Fitting a nanobody to a charged helical surface

A surface that mixes oily side chains with lysines and arginines poses a chemical problem: a binder must cover the hydrophobic parts without stranding the charges away from water. Here that surface is a patch of helices and loops on an archaeal ribosomal RNA large subunit methyltransferase E, and the binder is a nanobody. Every structure, and every verdict on whether an edit helps or hurts binding, is computed rather than measured.

Target: MRKHRVLGDHFYKRAKKLGYLSRAAFKLEDIQRKFRVIRKGVTVLDLGAAPGGWTQVSLGYVGKHGKVISVDLSPVKVDAPNLVKIQADITSPETIEKIKKHAEKVDVVLSDAAPHLSGIWEYDIVKHMELAEAAYNIACKLLSPGGNIVIKLFEGGEEVQAFITKVRRRFRRVSIYRTKATRKHSREMYLIGIGYSP

Starting nanobody: QVQLVESGGGSVQAGGSLRLSCAASGSISSFDAVGWYRQAPGKQRELVAAIISDYIKIYADFVKGRFTISRDNAKNTVYLQMNSLKPEDTAVYYCKALQPIGEGSDEDKEYWGQGTQVTVSS

Computed backbone of the complex, before any changes:
Amino acid sequence: MRKHRVLGDHFYKRAKKLGYLSRAAFKLEDIQRKFRVIRKGVTVLDLGAAPGGWTQVSLGYVGKHGKVISVDLSPVKVDAPNLVKIQADITSPETIEKIKKHAEKVDVVLSDAAPHLSGIWEYDIVKHMELAEAAYNIACKLLSPGGNIVIKLFEGGEEVQAFITKVRRRFRRVSIYRTKATRKHSREMYLIGIGYSP
Amino acid sequence: QVQLVESGGGSVQAGGSLRLSCAASGSISSFDAVGWYRQAPGKQRELVAAIISDYIKIYADFVKGRFTISRDNAKNTVYLQMNSLKPEDTAVYYCKALQPIGEGSDEDKEYWGQGTQVTVSS
């Protein structure tokens, strides 16, 4: 019986029918179906997790024997026996130690973190990059060899290209992906890193 | 032929508690997902809480830690414990369950209860 795949699909479809799915949940589902970043039984670190769209999808794919650690300043509105919720700022240096109390290493690092936007693109892109860099820093310290990342980015500018180039050096494959759930006019994209080489 | 019957509703003062029950006429272990919804007069029906795959619990934002969903397979019942009730919690509460149609099917049959009234007075 192929419990891992069936359980993950089953959870997503049940949550959708109950009306609790968000656009964020659809984005991770799309990424997972294309790239298979989460396997059954692994430990997932979900950065910028609130209110919980990616947390709930991750719980479906890791199954009862996997683990999800969610990190956000705001409450995560999902509960499960294999979910650890940490209230913390992903840009804070203390956050890595808080995560380490629950896992020495993780197999997948996810970040859908976004700042409060000013509406001024030049300023907002700097804020987005700050969060992406913080997520990557955490990944470099906590991701197991062979592990995977998904990090939200926004298209544009030399800083984004430099970041992508930096990440390419540490992963067997890196892809830039716009999900089917991404709004039509959005510059939103996702960096997918497969096979971490510390 | 599966029916869901809600009970435990009623009138209570603000700050009070109620426990809603959703009893299934068939085995509740055959349902992969069960949720509670509410509908106040003039408003759309909205999700309150759900339990999925026996262990994943999801709560609407307005719950703010006041309600707890649980499932008792031996009693064939899903519960919603409602604490610190507020007048804005006044609504008809409905149980919804999803049952797989067949072996390996991605499709489900939906079952709704008839609802139970919860009234919270100031």
């Amino acid at each position: 019986m192929r419990k891992h795949r069936v359980l993950g699909d089953h959870f997503y479809k049940r949550a959708k029918k109950l009306g609790y799915l968000s656009r964020a949940a659809f984005k991770l589902e799309d990424i997972q179906r294309k790239f298979r970043v989460i396997r059954k039984g692994v430990t997932v670190l979900d950065l910028g997790a609130a209110p919980g769209g990616w947390t709930q999808v991750s719980l479906g794919y890791v199954g009862k024997h996997g683990k999800v650690i969610s990190v956000d300043l705001s409450p995560v509105k999902v509960d499960a026996p294999n979910l650890v919720k940490i209230q913390a700022d992903i840009t804070s240096p203390e956050t890595i130690e808080k995560i380490k109390k629950h896992a020495e290493k993780v197999d997948v690092v996810l970040s859908d973190a976004a700042p409060h936007l000013s509406g001024i693109w030049e300023y907002d892109i700097v804020k987005h990059m700050e969060l992406a860099e913080a997520a990557y820093n955490i990944a470099c310290k906590l991701l197991s060899p062979g592990g995977n990342i998904v990090i939200k980015l926004f298209e544009g500018g030399e800083e984004v290209q430099a970041f992508i180039t930096k990440v390419r050096r540490r992963f067997r494959r890196v892809s830039i992906y716009r999900t089917k759930a991404t709004r039509k006019h959005s510059r939103e994209m996702y960096l997918i890193g497969i096979g971490y080489s510390p | 032929q599966v029916q869901l019957v809600e009970s435990g509703g009623g009138s209570v003062q603000a700050g009070g508690s109620l426990r809603l029950s959703c009893a299934a006429s068939g085995s509740i272990s055959s349902f992969d997902a069960v949720g509670w919804y509410r509908q106040a007069p003039g408003k759309q029906r909205e999700l309150v809480a759900a339990i999925i795959s026996d262990y994943i619990k999801i709560y609407a934002d307005f719950v703010k830690g006041r309600f707890t969903i649980s499932r008792d397979n031996a009693k064939n019942t899903v519960y919603l414990q409602m604490n610190s009730l507020k007048p804005e919690d006044t609504a008809v509460y409905y149980c919804k369950a999803l049952q797989p149609i067949g072996e390996g099917s991605d499709e489900d049959k939906e079952y709704w209860g008839q609802g139970t009234q919860v009234t919270v007075s100031s």

Numbering is sequential along each chain, with no antibody scheme. All edits are in the binder, and each mutant is built on and compared with the incumbent, the best design so far.

The first mutant is Y55→W, in CDR2, where tyrosine lies against the target's K64, A80 and P81. The predicted outcome is no real change in binding. Tryptophan keeps those contacts and adds G63, while binder I58 reaches target Q56. The extra ring area apparently buys little, so tyrosine stays.

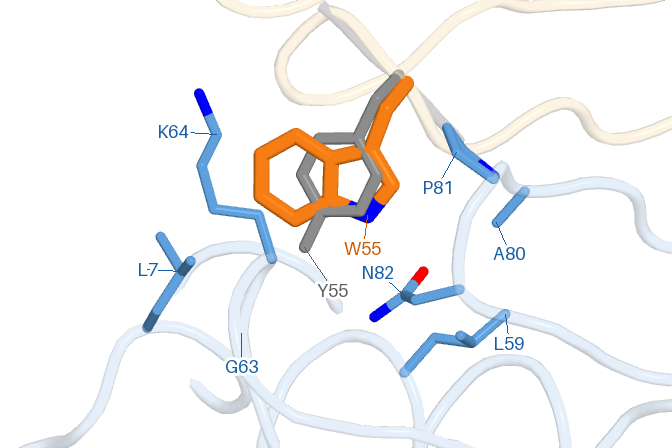
Y55→W near target G63, K64, A80 and P81, with the old side chain gray, the new one orange and target residues blue. In every panel, a dashed line is a polar contact in that particular model; the description keeps to bonds found in a majority of the models.

Y55→M + K57→Y replaces that same tyrosine and a CDR2 lysine that rests on target D79, sharing a backbone hydrogen bond with it. Binding probably deteriorates. The model cannot place this mutant reliably, so neither edit can be singled out, and both are dropped.

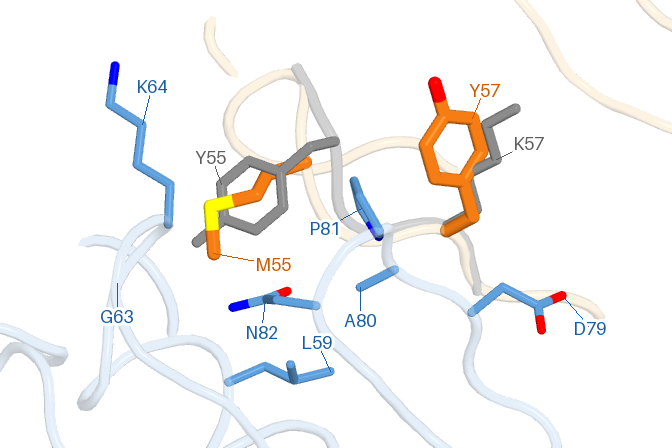
Y55→M + K57→Y beside target K64, D79, A80 and P81.

I52→M + Y55→E pairs an acid at 55 with a change to the CDR2 isoleucine nestled among target F11, A15 and L18. This is predicted to be detrimental, and the starting design stays. No dependable complex emerges; either edit could plausibly disturb hydrophobic packing.

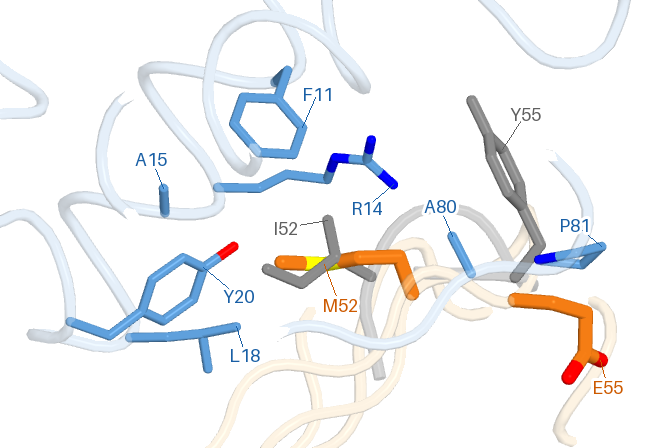
I52→M + Y55→E with target F11, A15, L18, A80 and P81.

A33→I + Y55→F enlarges a CDR1 alanine that grazes target R14 and L18, and removes the tyrosine's hydroxyl. The computed outcome is a loss of binding, and the pair is discarded. With the binding geometry uncertain, crowding at 33 and the missing hydroxyl both remain suspects.

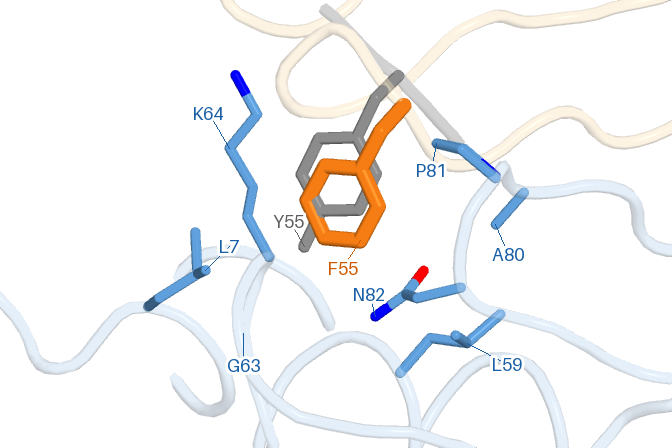
Y55→F near target L59, K64, A80 and P81.

S105→F + K109→Y alters two CDR3 residues, neither in steady contact with the target. Binding probably improves, and this mutant becomes the incumbent. F105 settles against target H10 and R14, binder S53 and Y55 pick up target F11, and Y109 still has no lasting partner. The new phenyl ring is a tempting explanation, but the edits are not tested apart.

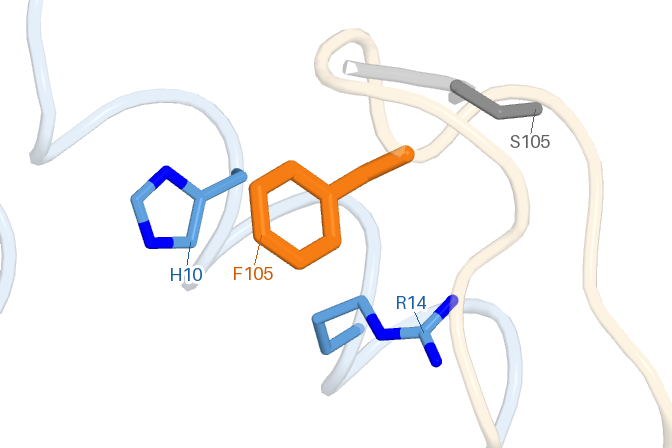
S105→F beside target H10 and R14, with the old binder laid onto the new pose.

I52→R + L98→S makes two hydrophobic residues polar. I52 now touches target F11, R14, A15 and L18, and L98, in CDR3, touches R14 and L18. The pair is predicted to be severely detrimental and is dropped. No convincing arrangement is found, perhaps because it strips away packing and forces a positive charge next to R14.

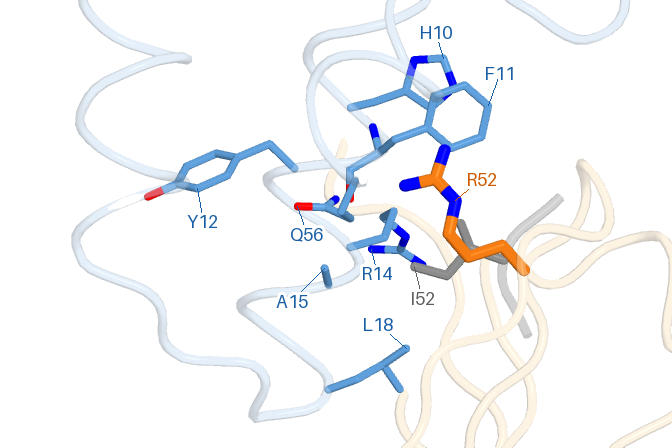
I52→R near target F11, R14, A15 and L18, with the mutant laid onto the earlier pose.

D106→G + D108→V removes two CDR3 acids. D106 forms a salt bridge with target K13 and a backbone hydrogen bond to K17, while D108 bridges to R14 and K17. The predicted outcome is essentially unchanged binding, so the incumbent holds. G106 only brushes K13 and R14, but V108 packs against R14 and K17; binder A33 gains packing on R14 as F105 loses it. Contact with the hydrocarbon stems of these basic residues may offset the lost charge pairs.

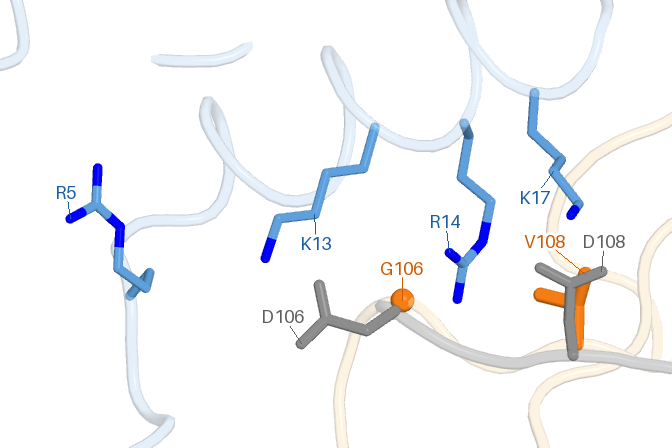
D106→G + D108→V among target K13, R14 and K17.

S53→L + Y55→W + D108→V combines the valine swap with two CDR2 edits. S53 touches target F11, while Y55 touches F11, K64 and P81 and hydrogen-bonds to the K64 backbone. Binding probably improves, and all three edits go forward. L53 covers target H10 and F11, W55 lies on G63, K64 and P81, and V108 on R14 and K17. Binder A33 meets R14, and F105 trades its packing there for a backbone hydrogen bond. Since the other two edits appeared in neutral mutants, leucine may be the contributor, though it is not isolated.

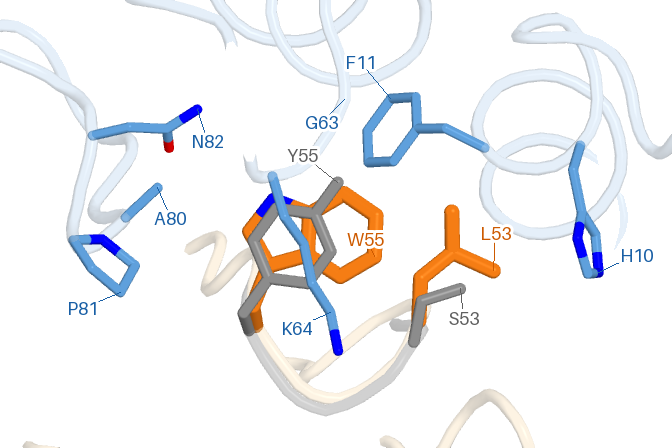
S53→L + Y55→W with target H10, F11, G63, K64 and P81.

W55→E, on its own, swaps the ring lying on target G63, K64 and P81 for an acid. It is predicted to be strongly detrimental and is not kept. The model finds no trustworthy fit. Despite the nearby lysine, this spot seems to need a broad packing surface more than an opposite charge.

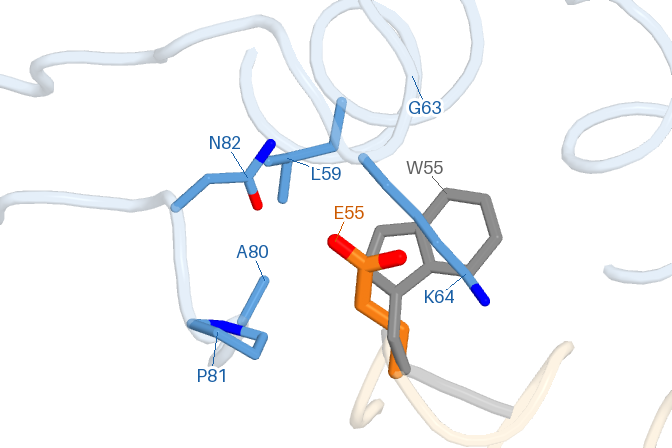
W55→E near target G63, K64 and P81, with the mutant laid onto the earlier pose.

A33→Y + E110→D changes the alanine against target R14 and a CDR3 glutamate that just reaches K17. The computed outcome is a large loss of binding, and the incumbent stands. The complex is too uncertain to read, though a tyrosine may simply not fit where a methyl group already meets the target.

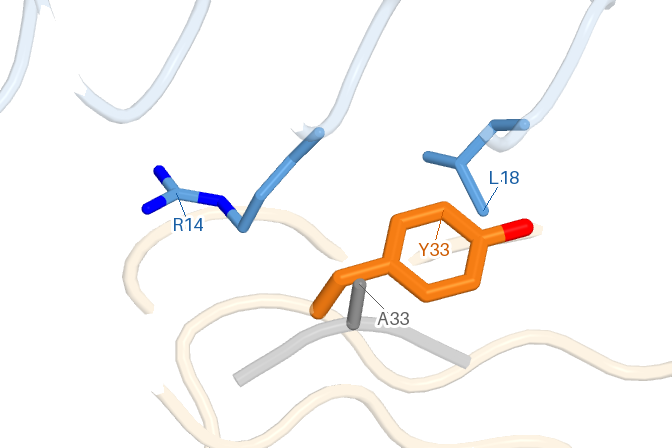
A33→Y beside target R14 and L18.

A33→D + W55→I + K57→F alters the residues resting on target R14, on G63, K64 and P81, and on D79, respectively. Binding probably deteriorates sharply, and none of the edits is retained. No reliable placement results. Losing the ring at 55 could contribute, but the three effects cannot be separated.

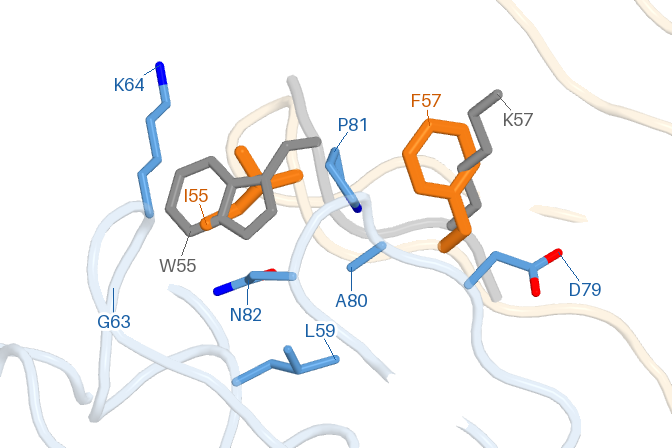
W55→I + K57→F near target K64, D79 and P81, with the mutant laid onto the earlier pose.

W55→Y puts the original residue back against target G63, K64 and P81. This is predicted to be beneficial, making a new incumbent. Tyrosine keeps all three contacts and adds a hydrogen bond to the target's L59 backbone, although binder Y59 loses a backbone bond with target K77. The hydroxyl probably provides the edge. The two rings tied in the starting design, so the preference seems to depend on the surrounding edits.

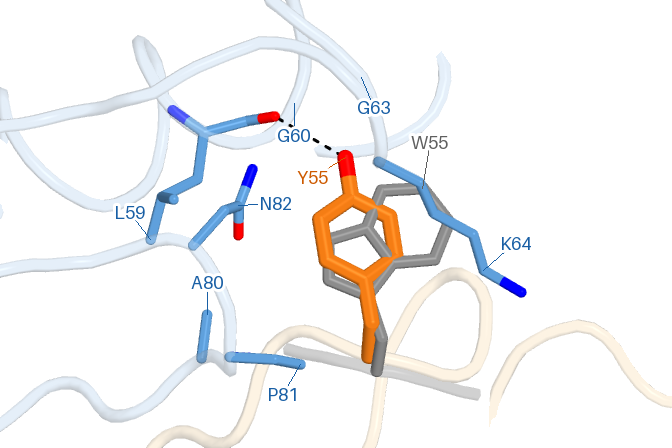
W55→Y with target L59, G63, K64 and P81.

K57→M + E103→P changes the lysine on target D79 and a CDR3 glutamate that skims R2. The predicted outcome is a gain in binding, and both edits are adopted. M57 preserves the packing and backbone bond with D79, so positive charge looks unnecessary there. P103 makes no steady contact, but binder G104 gains a backbone hydrogen bond to target H10, which L53 leaves. Proline may steady the loop, though the contacts do not settle which edit helps.

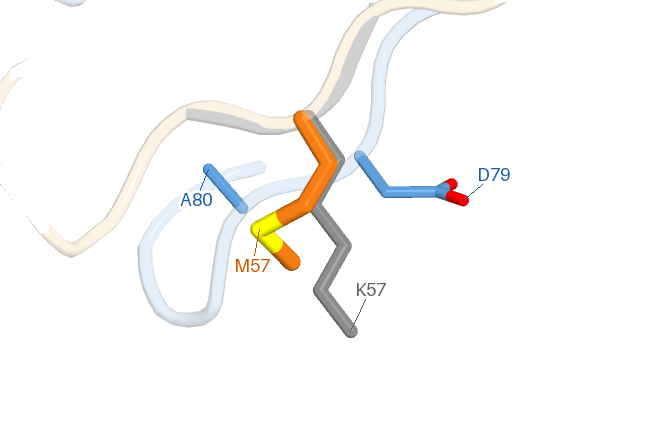
K57→M beside target D79 and A80.

L98→S + G104→D replaces the leucine on target R14 and L18 and the glycine bonded to H10. Binding probably weakens, so the incumbent remains. S98 hardly reaches R14, D104 makes its backbone bond to target K13 instead, and binder K96 loses its bond to the K17 backbone. Binder D32 and L53 regain target H10, apparently too little to repay these losses.

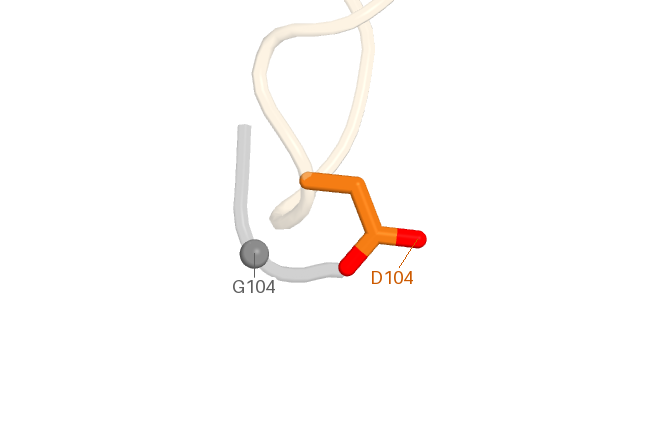
G104→D, with no target residue close enough to be drawn.

I52→R + D106→G changes the isoleucine among target F11, R14, A15 and L18 and the aspartate paired with K13. It is predicted to be highly detrimental and is set aside. The mutant has no credible docked structure. Glycine at 106 was tolerated alongside D108→V, which makes arginine the likelier cause.

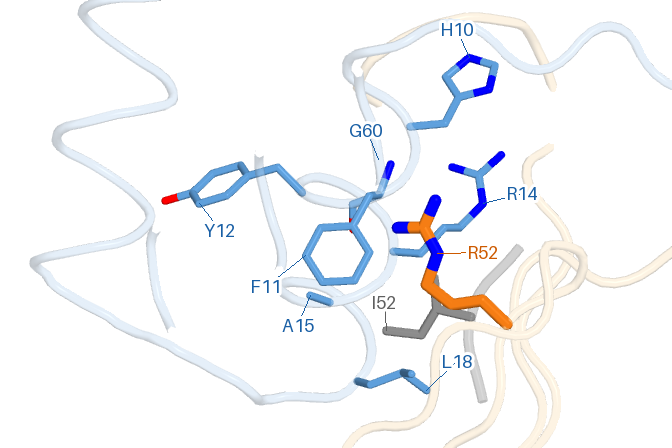
I52→R near target F11, R14, A15 and L18, with the mutant laid onto the earlier pose.

I52→R + L53→A + G104→D alters that isoleucine, the leucine on target F11 and the glycine at H10. The computed outcome is a steep loss of binding, and the edits are rejected. The model again cannot seat the binder with confidence. Every mutant with R52 fares this way, suggesting that the hydrophobic patch resists a bulky charge, although that edit never appears alone.

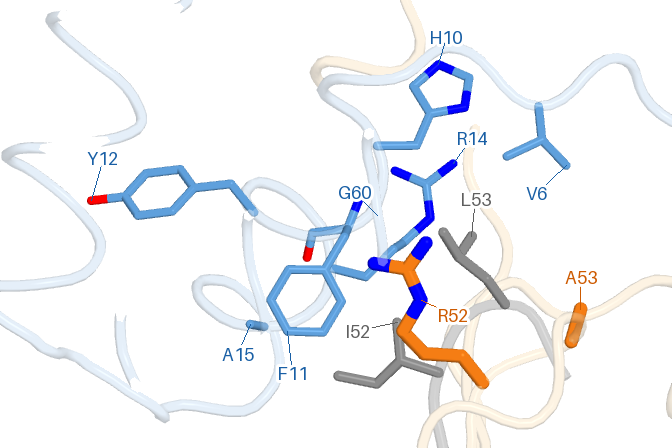
I52→R + L53→A near target H10, F11, R14 and A15, with the mutant laid onto the earlier pose.

The best design overall carries S53→L + K57→M + E103→P + S105→F + D108→V + K109→Y. It is predicted to bind far better than the start, with a confidently modelled interface.

Final nanobody: QVQLVESGGGSVQAGGSLRLSCAASGSISSFDAVGWYRQAPGKQRELVAAIILDYIMIYADFVKGRFTISRDNAKNTVYLQMNSLKPEDTAVYYCKALQPIGPGFDEVYEYWGQGTQVTVSS

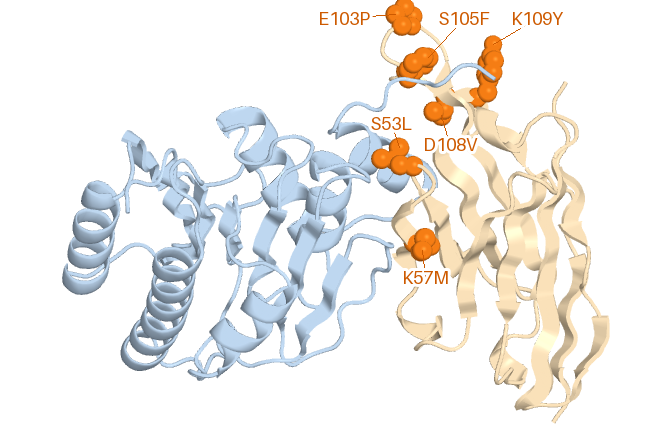
The final complex, with the target pale blue, the binder pale orange and side chains that differ from the start as orange spheres.

For this target, the predictions favor hydrophobic cover over F11, A15, L18 and the stems of R14 and K17, supplied by binder I52, L53, I56, L98 and V108. They favor tyrosine at binder position 55, its ring on target G63, K64 and P81 and its hydroxyl apparently reaching the L59 backbone. Backbone hydrogen bonds run from binder M57, G104 and F105 to target D79, H10 and R14, while binder Y37 and K96 bond to the target backbone at L18 and K17. Binder D32, D61 and D106 form salt bridges with target R14, K77 and K13, but not every positive charge seems to need an acid.

The clearest thing to avoid is glutamate at binder position 55. On the less direct evidence of combined edits, the predictions also disfavor arginine at 52, serine at 98, aspartate at 104 and anything larger than alanine at 33.